# Design review: a nanobody against a Campylobacterota periplasmic protein

The target is a periplasmic protein from Campylobacterota; the sequence used may be one domain of it.

Target sequence: MKLFATFIFLAFVSFASESSDNLRVQILEKIITEISVNKEIKVWSDNKNILNTLKSHNILNTTDNCEDASIIILQEQNNLLEECSSKTIFVLNYEMLSEIPKSFGALFWKKGRPNIVILKSRIKAQSIQVSNDLKPYLEEKIW

Starting nanobody sequence: DVQLVESGGGLVQPGGSLRLSCAASESAFINTTAAWYRQGPGEQRELVAVILTNGSLKYADSVKGRFTISRDNAKNMVYLLMSNLRPEDTAVYYCNRFYSGPWGQGTQVTVSS

A model of the two together, with the target as the first chain:
């Protein structure tokens, strides 16, 4: 049995949309705003609904292609182009952590609840810093 | 246990300026994204301005060009400079870490002639 840290919702703000993508995108925005990388944050996702919702929220800079991105939110393994495989990658499925060794973490639903995993060794290897708010989601390995 | 104290609000005429301050306990703003929010009468709390850990700034369209968020990490303080204020800016203003609680009492800004 795998145990994951469930994201505890402290305080979210209202947006016009009430879709499940709106909640998922707010969680992604919290995660991405709570990491520190040594370059301008610009986000791409292969999931068009997520990308459009990120654009409408206007919290994070976005791009329409992975080559211009500094951070990739990846829904499907097969959508990761070779020229983008060295980018900072966050995945939307737990099993993809094993399939994409460069990915630093995952957000996924289990039993109706959002779960977050951030791999400690991978953020260290990539010089990614995380805030105190993200430390409960650090894991030593894939389970 | 994070405690937040907003201050600097008041009554101003349209076109006026105010500077809001936010003090936080326990180094709460160190290495995290900070934000100002506001809640008008009968409305839900909305995001006004964000300052990311890398120094990047984001603003709601309704305040862009008029409001400036800033921070002083040594003092664990976050500020909102509001200029060219309009009646629709009337609200209780709150600071916090991005998408986080708990909330402080807020500071009332009233823009009226």
């Amino acid at each position: 049995m795998k145990l994951f840290a469930t994201f505890i919702f402290l305080a979210f703000v209202s947006f016009a949309s009430e879709s499940s993508d709106n909640l998922r995108v707010q969680i992604l925005e919290k995660i991405i705003t709570e990491i520190s990388v040594n370059k301008e944050i610009k986000v791409w996702s292969d999931n068009k609904n997520i990308l459009n919702t990120l654009k409408s929220h206007n919290i994070l800079n976005t791009t329409d292609n992975c080559e211009d991105a500094s951070i990739i939110i990846l829904q499907e393994q097969n959508n990761l182009l070779e020229e983008c495989s060295s980018k900072t990658i966050f995945v939307l499925n737990y099993e993809m952590l094993s399939e994409i060794p460069k990915s630093f973490g995952a957000l996924f639903w289990k039993k109706g609840r959002p779960n977050i995993v951030i791999l400690k060794s991978r953020i260290k290897a990539q010089s990614i810093q995380v805030s105190n708010d993200l430390k409960p989601y650090l894991e030593e390995k894939i389970w | 246990d994070v405690q937040l104290v907003e201050s600097g609000g008041g009554l101003v005429q349209p076109g006026g300026s105010l500077r809001l301050s936010c003090a936080a306990s326990e180094s709460a703003f160190i290495n995290t994204t900070a934000a100002w929010y506001r809640q008008g009468p009968g409305e839900q709390r909305e995001l006004v301005a964000v300052i990311l850990t890398n120094g990047s700034l984001k603003y709601a369209d309704s305040v862009k060009g008029r409001f400036t968020i800033s921070r002083d990490n040594a003092k664990n303080m976050v500020y909102l400079l509001m200029s060219n204020l309009r009646p629709e800016d009337t609200a209780v203003y709150y600071c916090n870490r991005f998408y986080s609680g708990p909330w402080g009492q807020g500071t009332q800004v009233t823009v009226s002639s």

Every structure and outcome below was computed by a prediction model, and none has been tested at the bench. Numbering runs sequentially along each chain as shown.

## T33S + Y99F + G101Q

The T33S + Y99F + G101Q change was predicted to hurt binding, so the starting design remained the parent sequence. Binder T33, in CDR1, had packed on target T33 and hydrogen-bonded to its backbone. In CDR3, Y99 had packed on target V13, Q26 and K30 and hydrogen-bonded to E29, while G101 only grazed A11. The candidate's interface could not be modelled reliably, so its new contacts are unknown. Phenylalanine has no hydroxyl, so loss of the E29 bond may have contributed, but the three changes cannot be separated.

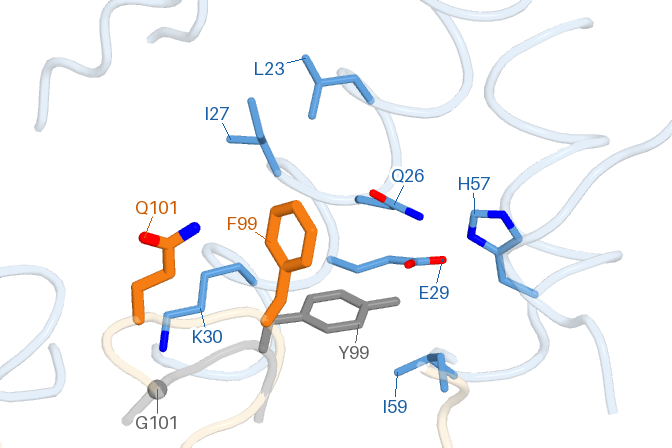
Close-up of Y99F and G101Q near target Q26, E29, K30 and I59, with the old side chains gray, the new ones orange and the target's residues blue. In every panel, a dashed line is a polar contact in that particular model; the description keeps to bonds found in a majority of the models.

## T53L + F98R

Should the binder carry T53L + F98R, its affinity for the target was expected to fall; the parent sequence did not change. T53, in CDR2, had made only slight contact with target T33 and I35. F98, in CDR3, had packed on target E29, T33 and I59, and its backbone had hydrogen-bonded to K30. No dependable interface was predicted for the candidate. Arginine puts a charge where a nonpolar ring had met I59, a plausible cost, though T53L may share the blame.

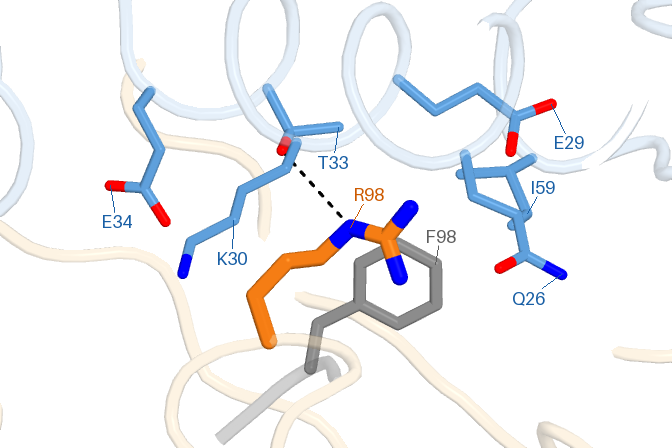
Close-up of F98R with target E29, K30, T33 and I59.

## N31E + A34K + T53I

Summary for N31E + A34K + T53I: a predicted improvement, and all three changes were carried into the parent sequence. In CDR2, I53 packed on target E34, I35, S36 and S131, where T53 had made only slight contact. In CDR1, E31 lightly touched S131 and N132, while position 34 had no steady target contact before or after. Nearby, binder T32 exchanged its hydrogen bond to E34 for packing on D133, binder T33 gained a hydrogen bond to E34, and Q44 lost one to S14. The larger nonpolar side chain at 53 probably helped by covering more of the target, but the three changes were not tested apart.

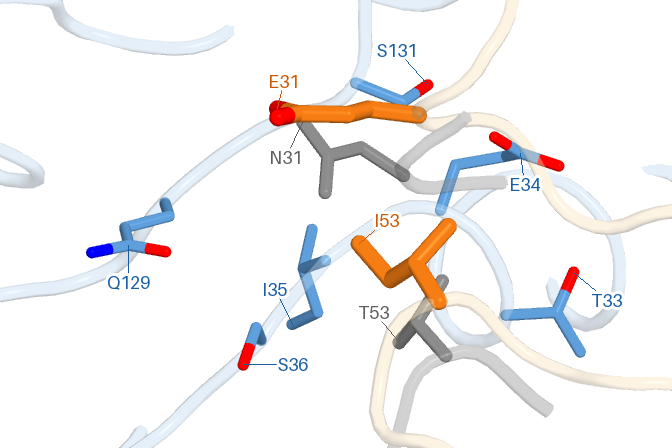
Close-up of T53I and N31E with target E34, I35, S36 and S131.

## I30S + S100H

Applied to this binder, I30S + S100H was predicted to be beneficial for binding the target, and both changes joined the parent sequence. Position 30, in CDR1, had no steady target contact with either residue. In CDR3, S100 had none in the parent either, whereas H100 packed on target F9. Y37 also regained packing on V13, and the backbones of Y99 and target A11 formed a hydrogen bond. An aromatic histidine beside an aromatic phenylalanine is a reasonable explanation, although I30S was never isolated.

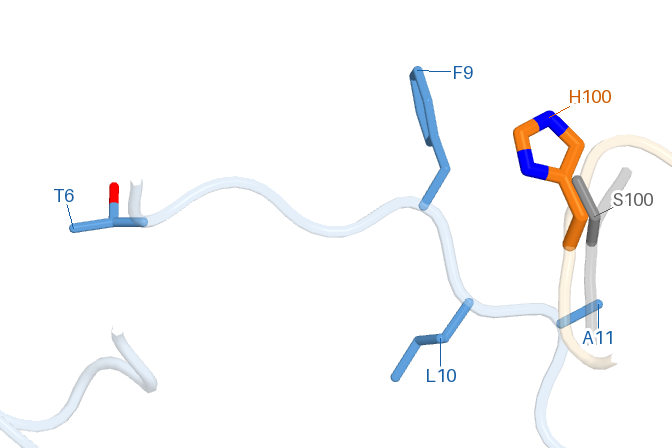
Close-up of S100H with target F9, L10 and A11.

## T32H + K58N

The T32H + K58N change was predicted to hurt binding badly, and the parent sequence was kept. T32, in CDR1, had packed on target D133. K58, in CDR2, had packed on I59 and hydrogen-bonded to N61. The candidate gave no trustworthy interface to compare. Asparagine is shorter than lysine and may not serve both I59 and N61, but this pair alone cannot show how much of the loss came from position 32.

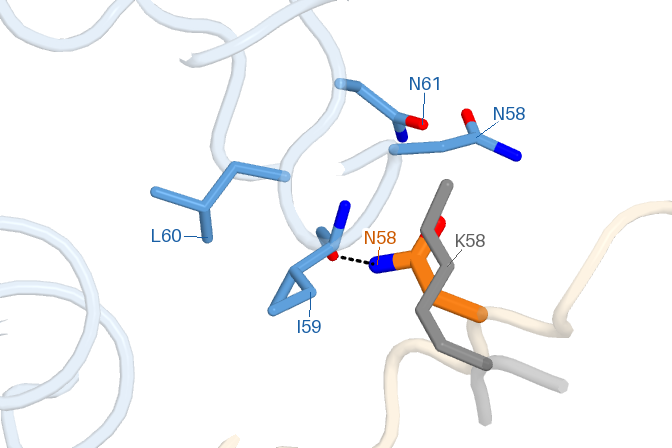
Close-up of K58N with target N58, I59, L60 and N61.

## V50P + Y99L

Should the binder carry V50P + Y99L, its affinity was expected to fall sharply; neither change was kept. V50, in CDR2, had only brushed target I59. Y99 had packed on L10, V13, Q26 and K30, hydrogen-bonded to E29, and shared a backbone hydrogen bond with A11. The model could not settle on an interface for the candidate. Leucine can pack but cannot replace the tyrosine hydroxyl's bond to E29, which may explain part of the loss; V50P remains a possible cause too.

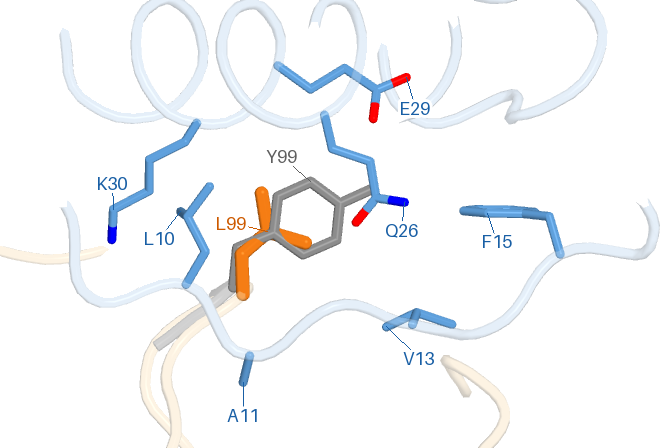
Close-up of Y99L, laid onto the earlier design's pose, with target L10, V13, Q26, E29 and K30.

## K58F + Y99F + H100I

Summary for K58F + Y99F + H100I: a large predicted setback, leaving the parent sequence as it was. The parent's K58 had joined I59 and N61, Y99 had combined broad packing with its bond to E29, and H100 had packed on F9. No replacement contacts could be read with confidence. All three new side chains are nonpolar, so the hydrogen bonds from the side chains at 58 and 99 could not be kept. That fits the result without showing which change mattered most.

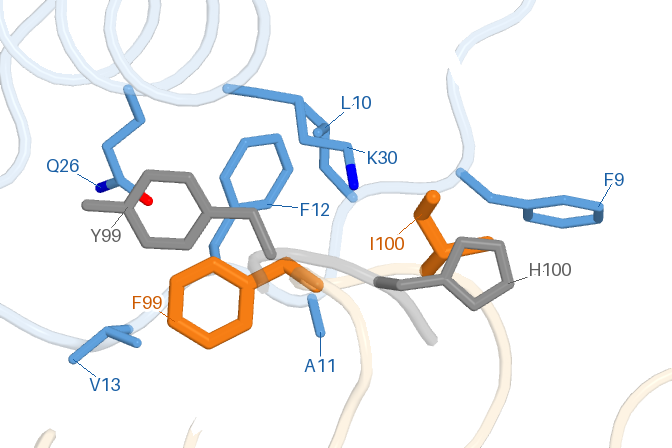
Close-up of Y99F and H100I, laid onto the earlier design's pose, with target F9, L10, V13, Q26 and K30.

## L52F + Y99F + G101F

Applied to this binder, L52F + Y99F + G101F was predicted to be strongly detrimental to binding the target, and the parent sequence stood. L52, in CDR2, had packed on target T33; Y99 had held its central CDR3 position; G101 had lightly touched F9 and A11. The candidate's interface was again too uncertain to interpret. Besides removing the Y99 hydroxyl, the candidate added bulk at 52 and 101, which may have crowded the interface. The separate costs are unknown.

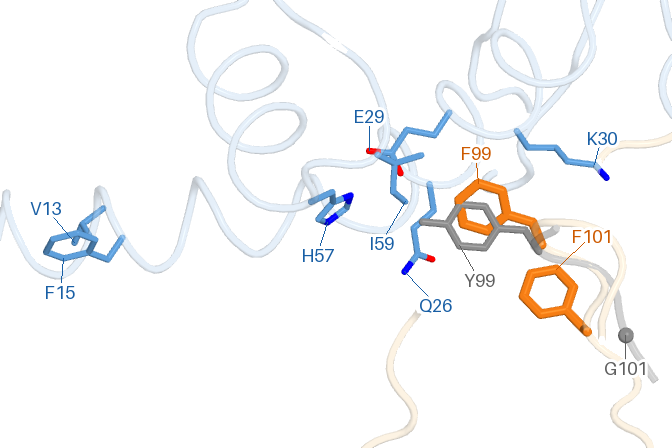
Close-up of Y99F and G101F with target V13, Q26, E29, K30 and I59.

## K58N

The K58N change, now alone, was predicted to hurt binding, so K58 stayed in the parent sequence. N58 still packed on target I59, and its side chain hydrogen-bonded to the backbone of target N58 and I59, but the bond to N61 was gone. Y37 also lost its packing on V13, and Y99 its backbone bond with A11. Asparagine's shorter reach is a likely reason. The predicted loss was smaller than for T32H + K58N in the same parent, which suggests that T32H added a cost.

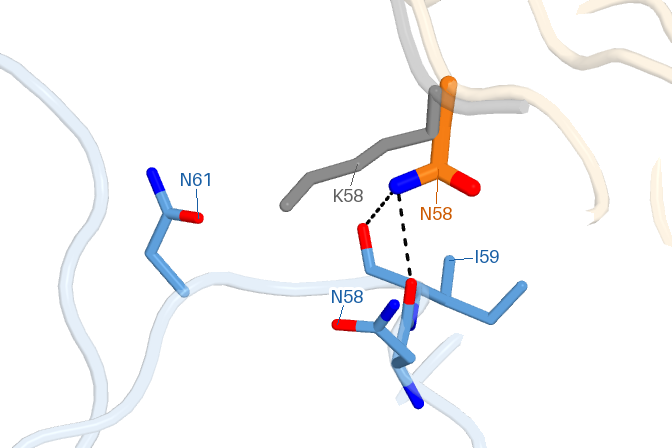
Close-up of K58N with target N58, I59 and N61.

## F98L

Should the binder carry F98L, its affinity for the target was expected to rise, and the change entered the parent sequence. In CDR3, L98 kept the backbone hydrogen bond to K30 and the packing on target T33 and I59, while giving up F98's packing on E29 and K30. Y99 gained packing on I59. Leucine is smaller than phenylalanine but still nonpolar, which may have let both neighbors share I59. Because this was a single change, the predicted gain belongs to it.

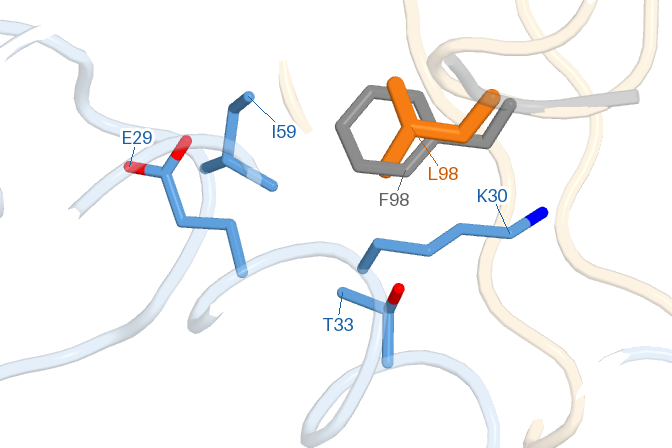
Close-up of F98L with target E29, K30, T33 and I59.

## K58L + G101L

Summary for K58L + G101L: a large predicted setback, with no change to the parent sequence. L58 still packed on target I59 but lost the hydrogen bond to N61. L101 packed on F9 and L10, where G101 had barely reached A11. More nonpolar contact in CDR3 therefore did not rescue the candidate. Leucine's inability to hydrogen-bond through its side chain is a likely part of the cost at 58; the effect of G101L is not isolated.

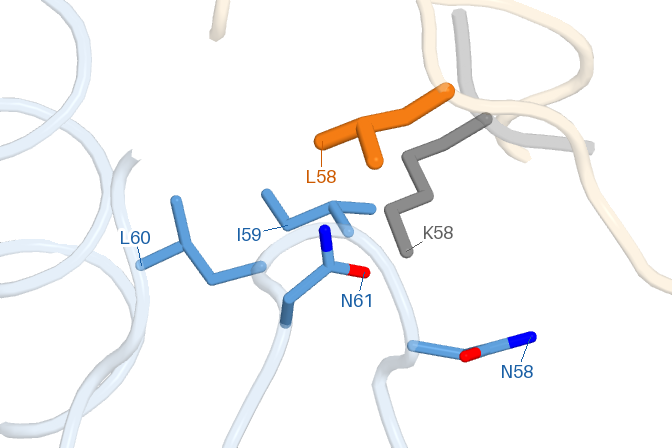
Close-up of K58L with target N58, I59, L60 and N61.

## L57T

Applied to this binder, L57T was predicted to be detrimental to binding the target, and L57 was retained. This CDR2 residue had no steady target contact before or after the change, and no other contact shifted noticeably. The contacts do not explain the result. An indirect effect on the loop is possible, but nothing here demonstrates one.

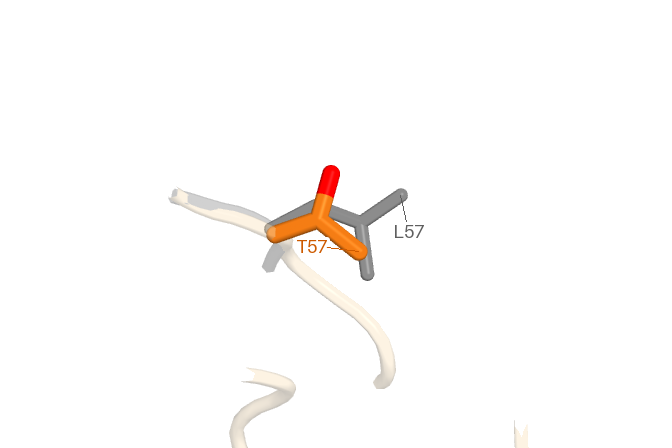
Close-up of L57T, with no target residue near enough to be drawn.

## A28P

The A28P change was predicted to be neutral for binding, and the parent sequence kept A28. In CDR1, A28 had only grazed target N132, and P28 made no steady contact. Losing so slight a touch would be expected to matter little, which agrees with the outcome.

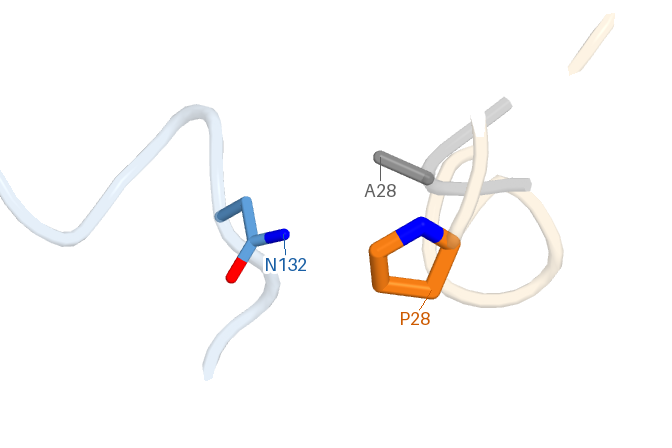
Close-up of A28P with target N132.

## Y59R + L98A

Should the binder carry Y59R + L98A, its affinity was expected to fall sharply; both changes were dropped. Y59, in CDR2, had lightly touched target N58. L98 had packed on T33 and I59, with its backbone bonded to K30. The candidate's interface was not predicted confidently. Alanine is nonpolar but small, so it probably covers I59 poorly, though Y59R could also have done harm.

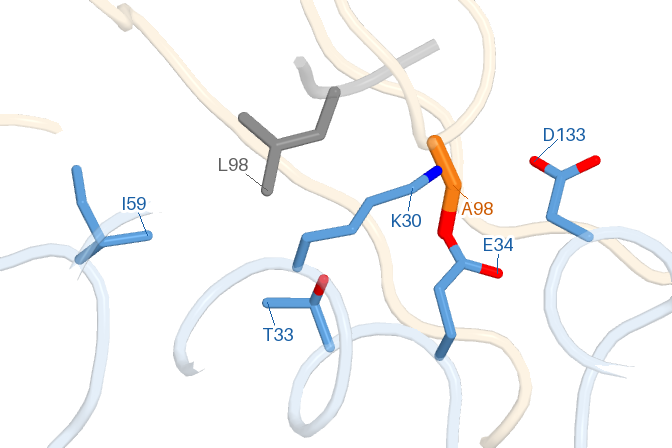
Close-up of L98A with target K30, T33 and I59.

## A28K + Y99V

Summary for A28K + Y99V: a large predicted setback, and the parent sequence was unchanged. A28 had contributed little beyond a slight touch on N132, whereas Y99 had packed on V13, Q26, K30 and I59 and hydrogen-bonded to E29. No reliable new contacts were available. Valine lacks both the aromatic ring and the hydroxyl, making Y99V the likelier source of loss, but A28K was not tested alone.

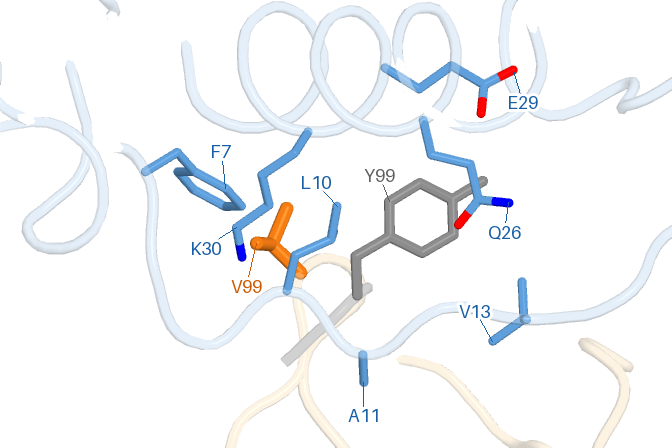
Close-up of Y99V, laid onto the earlier design's pose, with target L10, V13, Q26, E29 and K30.

## A28I + E31D

Applied to this binder, A28I + E31D was predicted to be beneficial for binding the target, and both changes entered the parent sequence. In CDR1, I28 packed on target N132, which A28 had barely reached. D31 hydrogen-bonded to N132, whereas E31 had only lightly touched E34 and S131. A larger nonpolar side chain and a shorter acidic one seem to suit this edge together; their shares of the gain are unknown.

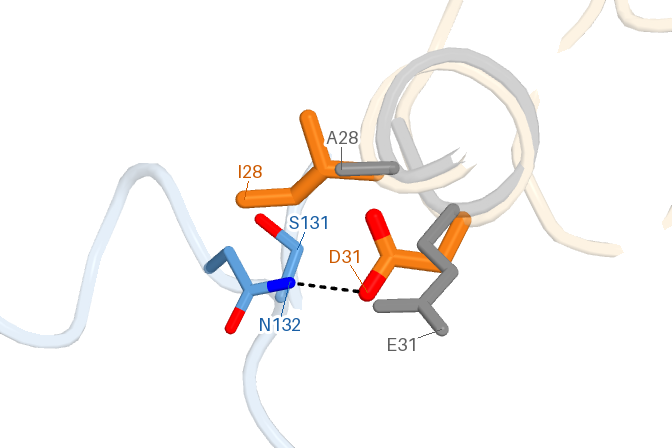
Close-up of A28I and E31D with target S131 and N132.

## I53L + L98T

The I53L + L98T change was predicted to hurt binding badly, so neither was kept. I53 had packed on target E34, and L98 had packed on T33 and I59. The candidate had no interface that could be read reliably. Threonine is smaller and more polar than leucine, so weaker cover of I59 is a plausible reason, but I53L may have contributed.

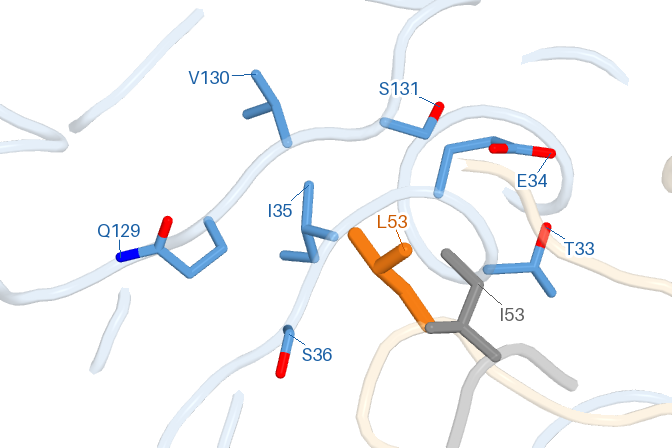
Close-up of I53L with target T33, E34, I35, S36 and S131.

## The best design

The best design is the parent sequence that took in A28I + E31D. Relative to the start it carries A28I, I30S, N31D, A34K, T53I, F98L and S100H, and it is predicted to bind far better.

Final sequence: DVQLVESGGGLVQPGGSLRLSCAASESIFSDTTKAWYRQGPGEQRELVAVILINGSLKYADSVKGRFTISRDNAKNMVYLLMSNLRPEDTAVYYCNRLYHGPWGQGTQVTVSS

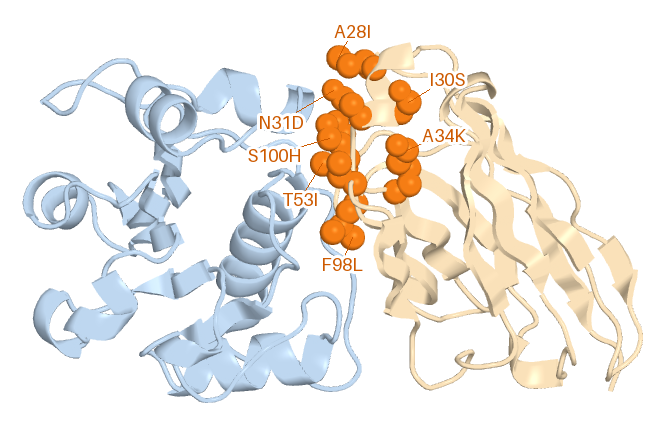
The whole final complex, with the target pale blue, the binder pale orange and the side chains that differ from the start shown as orange spheres.

## What this target wants from a binder

The predictions favor a CDR3 centered on Y99, whose ring packs among target L10, V13, Q26, K30 and I59 while its side chain hydrogen-bonds to E29. Phenylalanine, leucine and valine all accompanied losses there, always alongside other changes, so keeping tyrosine is well supported but not proven by a single change.

Next to it, position 98 favors a mid-sized nonpolar residue over target T33 and I59. Leucine beat phenylalanine on its own; arginine, alanine and threonine appeared only in losing combinations. Histidine at 100 looks useful beside F9, and glycine at 101 is the cautious choice, since glutamine, phenylalanine and leucine all came with losses.

In CDR2, K58 should stay: it packs on I59 and hydrogen-bonds to N61. Asparagine was worse alone, and phenylalanine and leucine fell within losing combinations. Isoleucine at 53 is favored near E34, while leucine there has only appeared in losing company. L57 also merits keeping, for reasons the contacts do not reveal.

In CDR1, isoleucine at 28 and aspartate at 31 are favored as a pair facing N132. Binder T33, bonded to the backbone of target T33, and R97, which forms a salt bridge with D133, are sensible to preserve, though R97 was never varied and T33 only in company.

Above all, the predictions warn against trading the hydrogen-bonding side chains at 58 and 99 for purely nonpolar ones, and against polar or very small residues at 98.